User: My target is the thioredoxin-like protein Clot from the plant Kingdonia uniflora, possibly just one domain of it.
Target sequence: MPLKIVDATLSTFDQVFEKFKSENKPKFILFLADKNPSTNLSWCPDCVDAEPVIYKKLEASSDDLELLRAYVGDRPTWRNPHHPWRVDSKFKLKGVPTLVRWENDTINGRLEDHEAHIESKIDALLNGN
The binder is an antibody Fv, heavy-chain then light-chain, numbered sequentially along each chain.
Starting sequences: VH: QVQLVESGGGLVKPGGSLRLSCVSSGFTFNTPYKSWVRQAPGGGLEWVANIVLIDGATYYVDSVKGRFTSSRDNTKNSLFLQLNSLRAEDTGIYYCTRLTISSDNWGQGTLVTVSS VL: DVVLTQSPLSLPVILGQPASISCRSSQSVLSDSGSIYLNWFQQRPGQSPRRLIYKISYRASGVPERFSGSGSGTDFTLEISRVEAEDVGIYYCMQQVSDVWTFGQGTKVEIK

Co-folded model of the target and the binder:
């Protein structure tokens, strides 16, 4: 199945996320550093490394799943310690990329920036482990 | 698996030129850039150059700026390093590398000898 | 420019015993992304280098658990908990903080 991807920025996240939560299918959120429009590359090297691996694994899944890509903003925005998703009691982001499984109105699995590129860990997250 | 194969090394006199090539094969995930790393005989590793694959932007160690030029041909999975105005201190094994944040691929290296 | 200084440069070791290598950075290696891209590489005799550790303390794929990394600020350490014969070679710290990367001088590990 083609991977269904919905994009959100800081300004659109609340509206996108409410609709995303209402979907009755496996749901994942990928928090990413913004991309330079001219190169289409994230400013964060960990995101550049992880994205193709994540998409490959999600696309290969037999499940009809949905991915919300949440862009954290530019470097100054992200490095602010009061960044909304750093201080958010649900997400408490520490780095990008961060890949979470959203199930039963909560985070039910999480890969941090140093592990989001690891195929076996992505597989475990997809399987609910 | 990913393979990197360097070629173009050889013996050259000071002031001479060489062109190094690197052909990559096998599936890799999206890689923002490729690199050249060299090692003098009996010496340590020195990063030489990066080239950003999408736009061709290049970065060099100071000691080779103005003398070395890296380029690529994405349609042939090929990376090049033009070595001009070679000096004795440029002697060494030149590796073509893929250095992500967490993983790495290295060729076998190609020997460049600069000697009168 | 970031200069990485390793100590010691030559390290004779005894099989089965621990070994430790220090790397000091001349300046911060905190990247614009907020991560510290400090790495350790191993080069066995006659071979190309390979990565052991990335981002201070994470082992690269296939690296034995006897290798561990630690550190903060500008001071970093690679440890081998129990040296094995195949650990002979040269070890390098390396930073990937910006578009200009640097290696330490290398530490040659030999069996006594």
């Amino acid at each position: 199945m083609p991977l269904k991807i919905v994009d959100a920025t800081l300004s659109t996240f609340d509206q996108v996320f409410e609709k995303f939560k209402s979907e009755n299918k496996p749901k994942f959120i990928l928090f990413l550093a913004d991309k330079n429009p001219s190169t289409n590359l994230s400013w964060c090297p960990d995101c550049v490394d992880a994205e193709p691996v994540i998409y490959k694994k999600l696309e290969a899944s037999s499940d009809d799943l949905e991915l919300l890509r949440a862009y954290v903003g530019d470097r100054p925005t992200w490095r602010n310690p009061h960044h909304p998703w750093r201080v958010d009691s649900k997400f408490k982001l520490k780095g990008v990329p961060t890949l979470v499984r959203w199930e039963n109105d909560t985070i039910n699995g999480r890969l941090e920036d140093h592990e989001a590129h690891i195929e076996s860990k992505i597989d475990a997250l997809l399987n609910g482990n | 698996q990913v393979q990197l194969v360097e070629s173009g090394g050889g013996l050259v006199k000071p002031g001479g030129s060489l062109r190094l090539s690197c052909v990559s094969s096998g599936f890799t995930f999206n890689t923002p850039y490729k690199s050249w790393v060299r090692q003098a005989p009996g010496g340590g590793l020195e990063w030489v150059a990066n080239i950003v694959l999408i736009d061709g932007a290049t970065y060099y160690v100071d000691s080779v700026k103005g003398r070395f030029t890296s380029s690529r041909d994405n349609t042939k999975n090929s990376l090049f390093l033009q070595l001009n105005s070679l000096r004795a201190e440029d002697t060494g094994i030149y590796y073509c590398t893929r250095l992500t944040i967490s993983s790495d691929n290295w060729g076998q290296g190609t020997l460049v000898t600069v000697s009168s | 420019d970031v200069v990485l200084t390793q100590s010691p440069l030559s390290l004779p070791v005894i099989l089965g015993q621990p070994a430790s290598i220090s790397c000091r950075s001349s300046q911060s290696v905190l990247s614009d992304s907020g991560s510290i891209y400090l790495n350790w590489f191993q080069q066995r005799p006659g071979q190309s280098p390979r990565r052991l550790i990335y981002k201070i303390s994470y082992r690269a794929s296939g690296v034995p658990e006897r290798f561990s990394g630690s550190g903060s600020g500008t001071d970093f350490t690679l440890e081998i908990s129990r040296v094995e014969a195949e650990d002979v070679g040269i070890y390098y710290c390396m930073q990937q903080v910006s578009d200009v990367w640097t290696f330490g001088q290398g530490t040659k590990v030999e069996i006594k």
What does the site look like?

Model: It centers on the target's W43-C44-P45-D46 stretch and the helix running on through V48, D49 and P52. Beside it lie a second helix with R75, W78 and R79, and loops carrying D113, H114 and H117. So the surface mixes greasy patches, acids, arginines and histidines. At the start, the heavy-chain mostly covers P45 to P52, while the light-chain reaches D46, R75 and H114. All structures and effects here are computed from models and interface scores; none is measured.

User: First candidate: heavy-chain I54->S, in CDR-H2. What does I54 do?

Model: It only grazes the target's T39 and L41. The mutation is predicted to be helpful, so this candidate becomes the current lead. S54 makes no lasting contact itself, but heavy-chain T28 now hydrogen-bonds to target K56, P32 reaches P52 and Y33 reaches V48. Probably the isoleucine had little contact to give up.

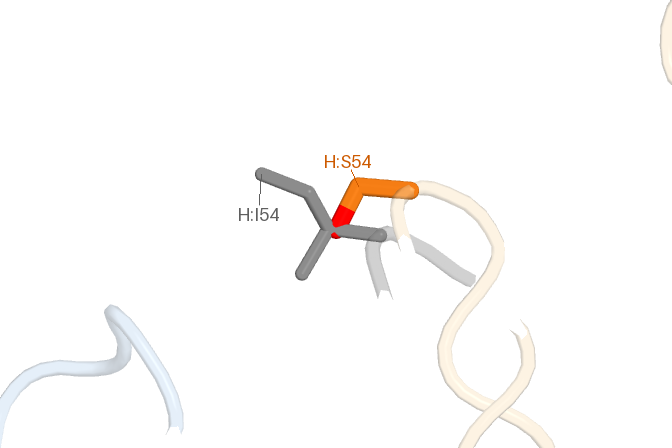
Heavy-chain I54->S, old side chain gray and new one orange, with the old binder laid onto the new pose and no target residue close enough to be drawn. Dashes in these pictures mark polar contacts in a single prediction; a bond that most other predictions lack is treated as absent in the text.

User: On that lead, consider light-chain Y54->S, a framework position beside CDR-L2.

Model: Y54's side chain hydrogen-bonds to the backbone of target H114 and rests against H117. Computed binding goes down sharply, and the current lead stays. The model finds no reliable arrangement for S54, so its contacts can't be read. The likely loss is the tyrosine's large aromatic ring, which serine cannot replace.

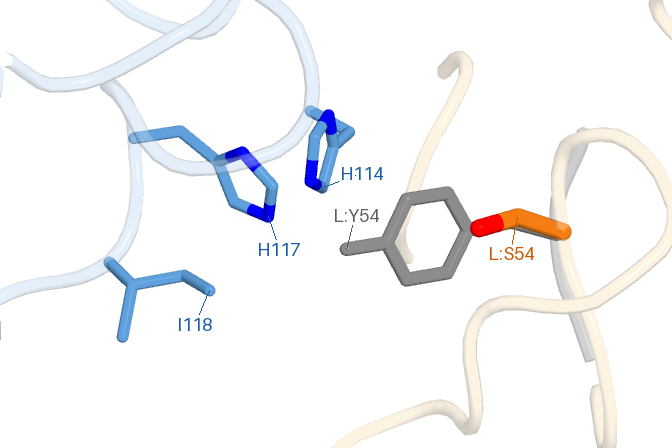
Light-chain Y54->S, shown with target residues H114, H117 and I118.

User: Next, heavy-chain P32->A in CDR-H1?

Model: P32 presses against target V48 and P52. This mutation is predicted to destabilize the complex, so the lead is unchanged. A32 has only slight contact with P45 and V48, and nearby T28 and F29 lose their contacts with K56 and V53. Alanine's smaller side chain plausibly covers too little of this greasy patch.

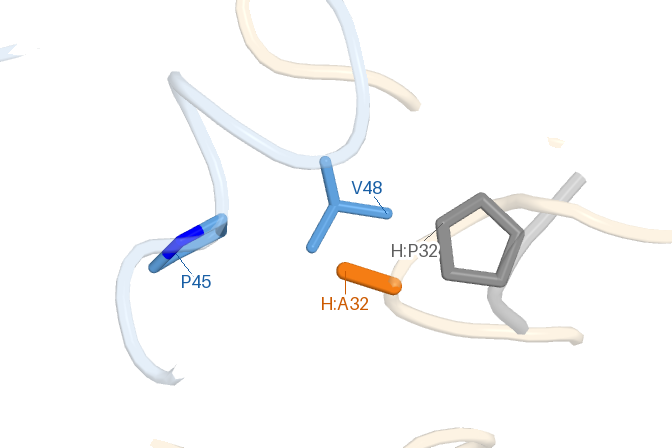
Heavy-chain P32->A, with the old binder laid onto the new pose, beside target residues P45 and V48.

User: And heavy-chain T100->E, in CDR-H3?

Model: T100 sits against target D49. The change is predicted to be very harmful, and the lead holds. No trustworthy pose emerges for E100. A negative side chain placed near an aspartate would be expected to meet repulsion.

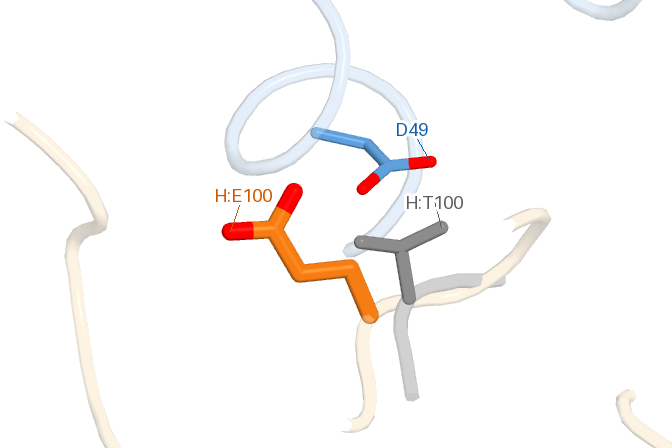
Heavy-chain T100->E, shown with target residue D49.

User: Now a pair: heavy-chain V52->I in CDR-H2 with light-chain Y37->E in CDR-L1.

Model: V52 touches target L41; Y37 lies on P45 and D46 and hydrogen-bonds to D46. Together they are predicted to be harmful, and the lead remains. The binder shifts: I52 now meets R75, E37 has no lasting contact, and heavy-chain P32 moves onto S42, W43 and C44. The pair alone can't say which mutation costs more.

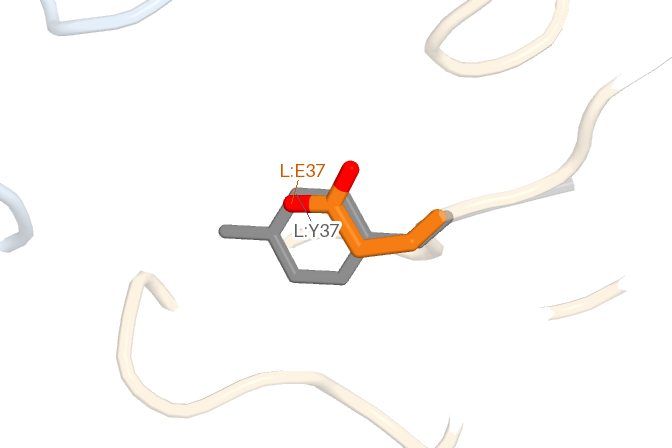
Light-chain Y37->E from the paired candidate, with the old binder laid onto the new pose and no target residue close enough to be drawn.

User: Another pair: heavy-chain I101->N in CDR-H3 and light-chain D32->Y in CDR-L1.

Model: I101 covers target P45 and D49, with a backbone hydrogen bond to D49. D32 forms a salt bridge with R79 and also touches R75. The complex is predicted to be strongly destabilized, so the lead stands. Neither new residue has a dependable pose. The pair gives up both a greasy contact and a negative charge facing arginines, but the blame can't be divided.

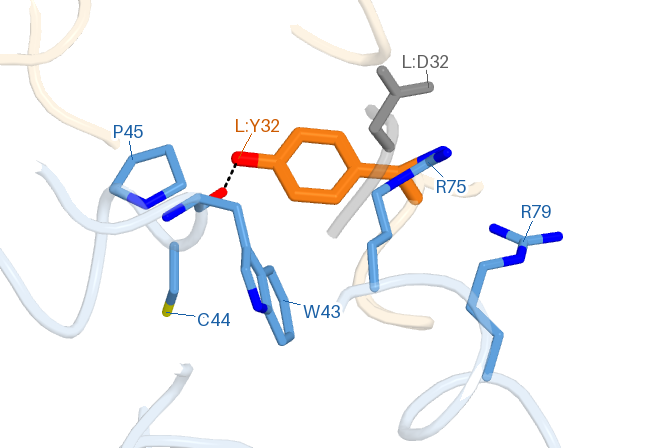
Light-chain D32->Y from the paired candidate, with target residues W43, C44, P45, R75 and R79.

User: What about heavy-chain F29->W with light-chain S33->Y?

Model: F29, in CDR-H1, lies on target P52, V53 and K56; S33, in CDR-L1, touches W43 and C44. Computed binding goes down, and the lead is kept. Y33 keeps those contacts and adds P45 and R75, but W29 loses its own and the binder shifts. Perhaps the added bulk fits poorly, though the two effects can't be separated.

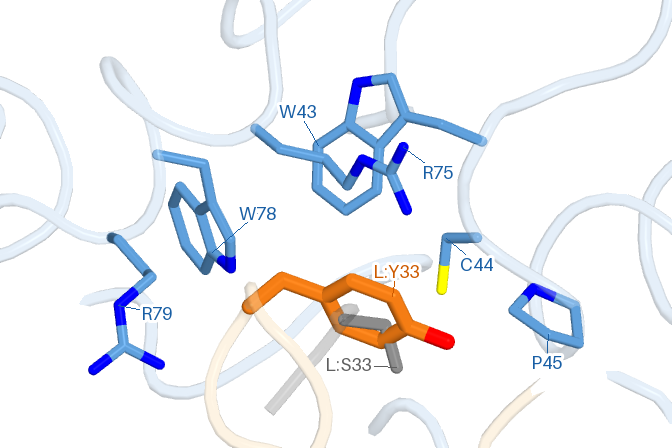
Light-chain S33->Y from the paired candidate, with target residues W43, C44, P45, R75, W78 and R79.

User: Try light-chain Y37->E again, this time alone.

Model: The tyrosine still touches P45 and D46 and hydrogen-bonds to D46. Alone, its replacement is predicted to stabilize the complex, and it becomes the current lead. That suggests V52->I spoiled the earlier pair. E37 actually sits near D46, a like charge, so the gain isn't explained by its own contacts. The binder shifts, bringing heavy-chain P32 and Y33 onto P45 and L53 onto L41, which may compensate.

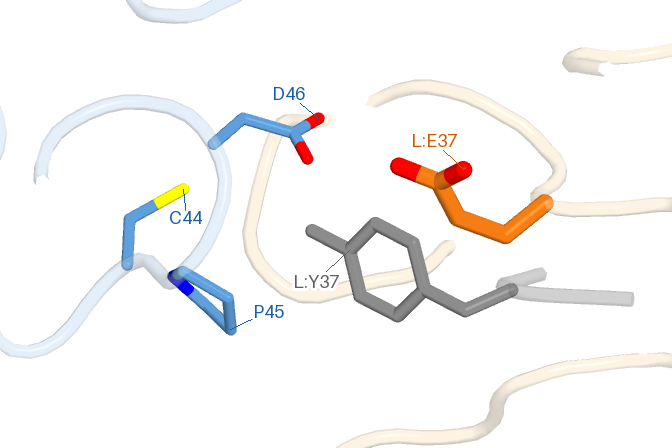
Light-chain Y37->E as a single mutation, with target residues C44, P45 and D46.

User: On this lead, take heavy-chain P32->Y plus heavy-chain S54->A.

Model: P32 now touches target P45 and V48, while S54 lies near L41 with a backbone hydrogen bond to T39. The pair is predicted to be helpful and becomes the current lead. Y32 keeps both contacts and gains a backbone hydrogen bond to D49; A54 still touches T39 and L41. A larger aromatic side chain plausibly suits the P45-V48 patch, but the two mutations share the credit.

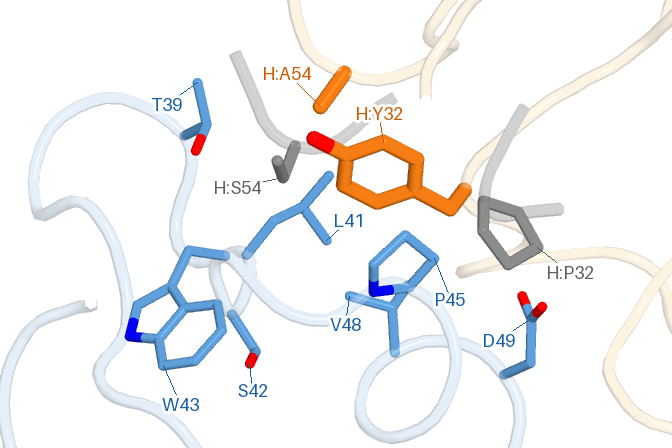
Heavy-chain P32->Y and S54->A, with target residues T39, L41, S42, W43, P45, V48 and D49.

User: Then heavy-chain A54->M with light-chain D32->Q?

Model: A54 touches T39 and L41; D32 makes salt bridges with R75 and R79. The pair is predicted to be harmless, with computed binding about level, so the lead isn't replaced. M54 keeps L41 only, and Q32 trades the salt bridges for a hydrogen bond to R75. Glutamine, being polar, can apparently still serve an arginine.

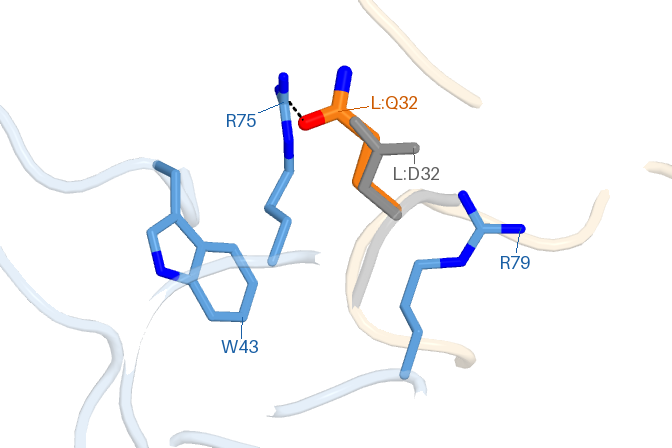
Light-chain D32->Q from the paired candidate, with target residues W43, R75 and R79.

User: Heavy-chain Y33->W together with heavy-chain S102->R?

Model: Y33, in CDR-H1, rests on target P45. S102, in CDR-H3, touches H117 and hydrogen-bonds to it. This candidate is predicted to be very harmful, leaving the lead in place. Yet W33 keeps P45, and R102 keeps H117 while adding a salt bridge with D49. The contacts don't explain the size of the drop; crowding from two bulkier side chains is one possibility.

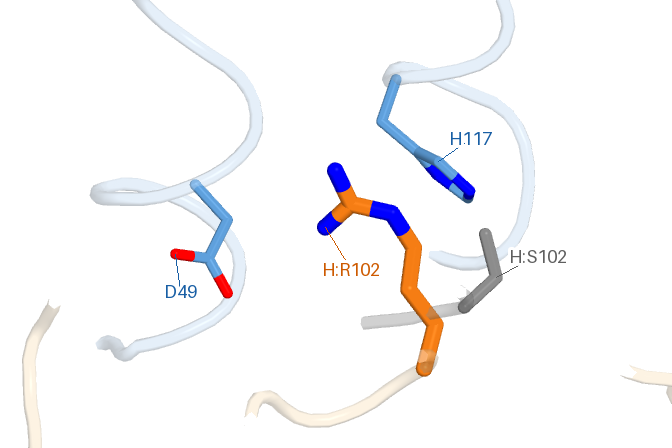
Heavy-chain S102->R from the paired candidate, with target residues D49 and H117.

User: Next, light-chain I56->V in CDR-L2 and light-chain Q96->N in CDR-L3.

Model: Neither original residue has a lasting contact with the target. Even so, the pair is predicted to stabilize the complex and becomes the current lead. The new residues don't touch the target either. Heavy-chain I101 regains contact with D49, while heavy-chain N30 and light-chain Y54 each lose one. The contacts leave the gain unexplained.

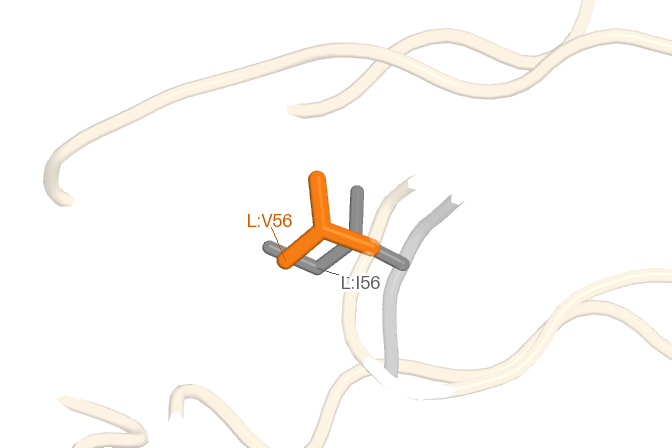
Light-chain I56->V from the paired candidate, with no target residue close enough to be drawn.

User: Back to CDR-H1 and CDR-H3: heavy-chain Y32->L with S102->N.

Model: Y32 covers P45 and V48 and has its backbone hydrogen bond to D49; S102 contacts H117. Computed binding falls steeply, so the lead survives. L32 keeps only P45, and Y33 loses its contact there. N102 retains the H117 contacts. Losing the aromatic ring at 32 may matter, but the mutations came together.

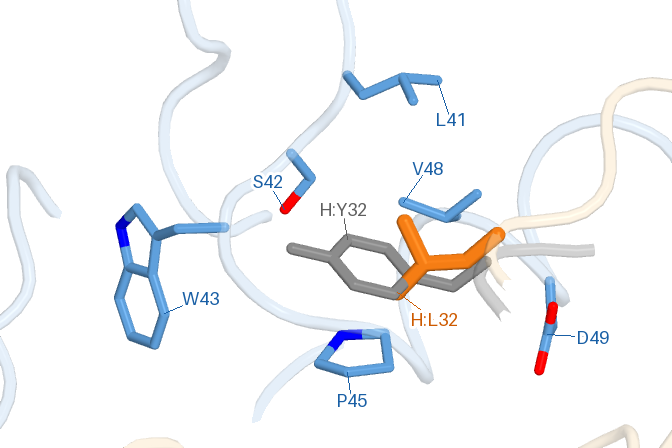
Heavy-chain Y32->L from the paired candidate, with target residues L41, S42, W43, P45, V48 and D49.

User: And heavy-chain Y32->S by itself?

Model: The same Y32 contacts with P45, V48 and D49 are at stake. The mutation is predicted to be harmful, and the lead stays. S32 keeps them all and even adds a side-chain hydrogen bond to D49. The likely cost is the tyrosine's aromatic bulk.

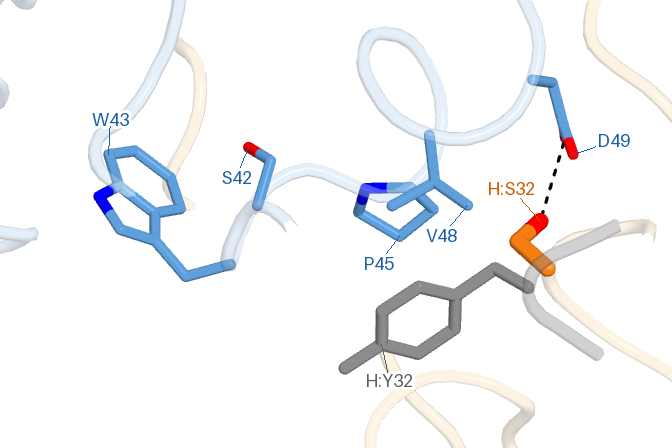
Heavy-chain Y32->S, with target residues S42, W43, P45, V48 and D49.

User: Heavy-chain Y32->F with light-chain Y54->D, then.

Model: Y32 does as before, and light-chain Y54 now lies against H114 as well as hydrogen-bonding to its backbone. Together the mutations are predicted to destabilize the complex severely; the lead is untouched. F32 still covers P45 and V48 but loses the backbone bond to D49, while D54 has no lasting contact. Aspartate also lacks an aromatic ring, a plausible part of the loss, though the pair doesn't isolate it.

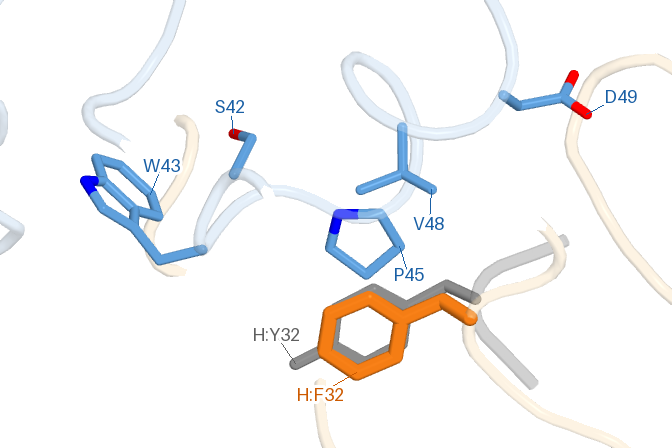
Heavy-chain Y32->F from the paired candidate, with target residues S42, W43, P45, V48 and D49.

User: What if heavy-chain Y33 becomes K?

Model: Y33 rests on target P45. Computed binding goes down, and the lead is retained. K33 makes no lasting contact with the target. A charged, flexible chain is probably a poor substitute for an aromatic ring against proline.

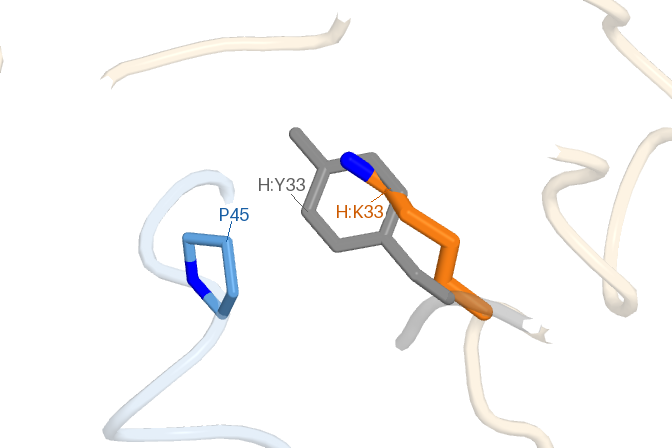
Heavy-chain Y33->K, with target residue P45.

User: Which design stands at the end?

Model: The lead from the I56->V and Q96->N pair. Relative to the start it carries heavy-chain P32->Y and I54->A, and light-chain Y37->E, I56->V and Q96->N. It is predicted to bind far better than the starting design.
Final sequences: VH: QVQLVESGGGLVKPGGSLRLSCVSSGFTFNTYYKSWVRQAPGGGLEWVANIVLADGATYYVDSVKGRFTSSRDNTKNSLFLQLNSLRAEDTGIYYCTRLTISSDNWGQGTLVTVSS VL: DVVLTQSPLSLPVILGQPASISCRSSQSVLSDSGSIELNWFQQRPGQSPRRLIYKVSYRASGVPERFSGSGSGTDFTLEISRVEAEDVGIYYCMQNVSDVWTFGQGTKVEIK

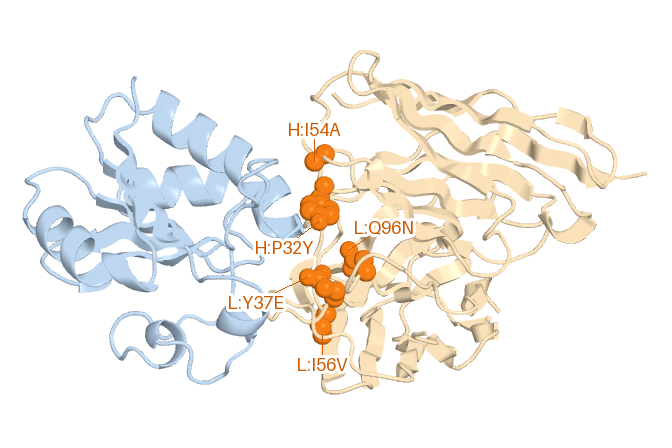
The whole final complex, target pale blue and binder pale orange, with the side chains that differ from the start as orange spheres.

User: So what does this target want from a binder?

Model: The predictions favor aromatic side chains at heavy-chain 32 and 33, over P45 and V48. At 32, alanine did worse than proline and serine worse than tyrosine; leucine and phenylalanine failed only in pairs. At 33, lysine is disfavored, and tryptophan remains unclear.

Light-chain Y54 looks central, holding H114: serine there is severely harmful, and aspartate failed within a pair. In CDR-H3, the predictions favor a small, uncharged residue at 100 beside D49, and avoiding glutamate. Keeping I101 against D49 and S102 on H117 is the safer choice, though their replacements were tried only in pairs.

Light-chain D32 suits R75 and R79, but glutamine seems tolerated. Light-chain K55 pairs with D46 and was never varied. Heavy-chain 54 accepts small residues, while V52 is better not enlarged to isoleucine. Light-chain E37 is favored despite its like-charged neighbor D46, so it is no general rule for acids here. The gain from light-chain V56 and N96, away from the target, also remains unexplained.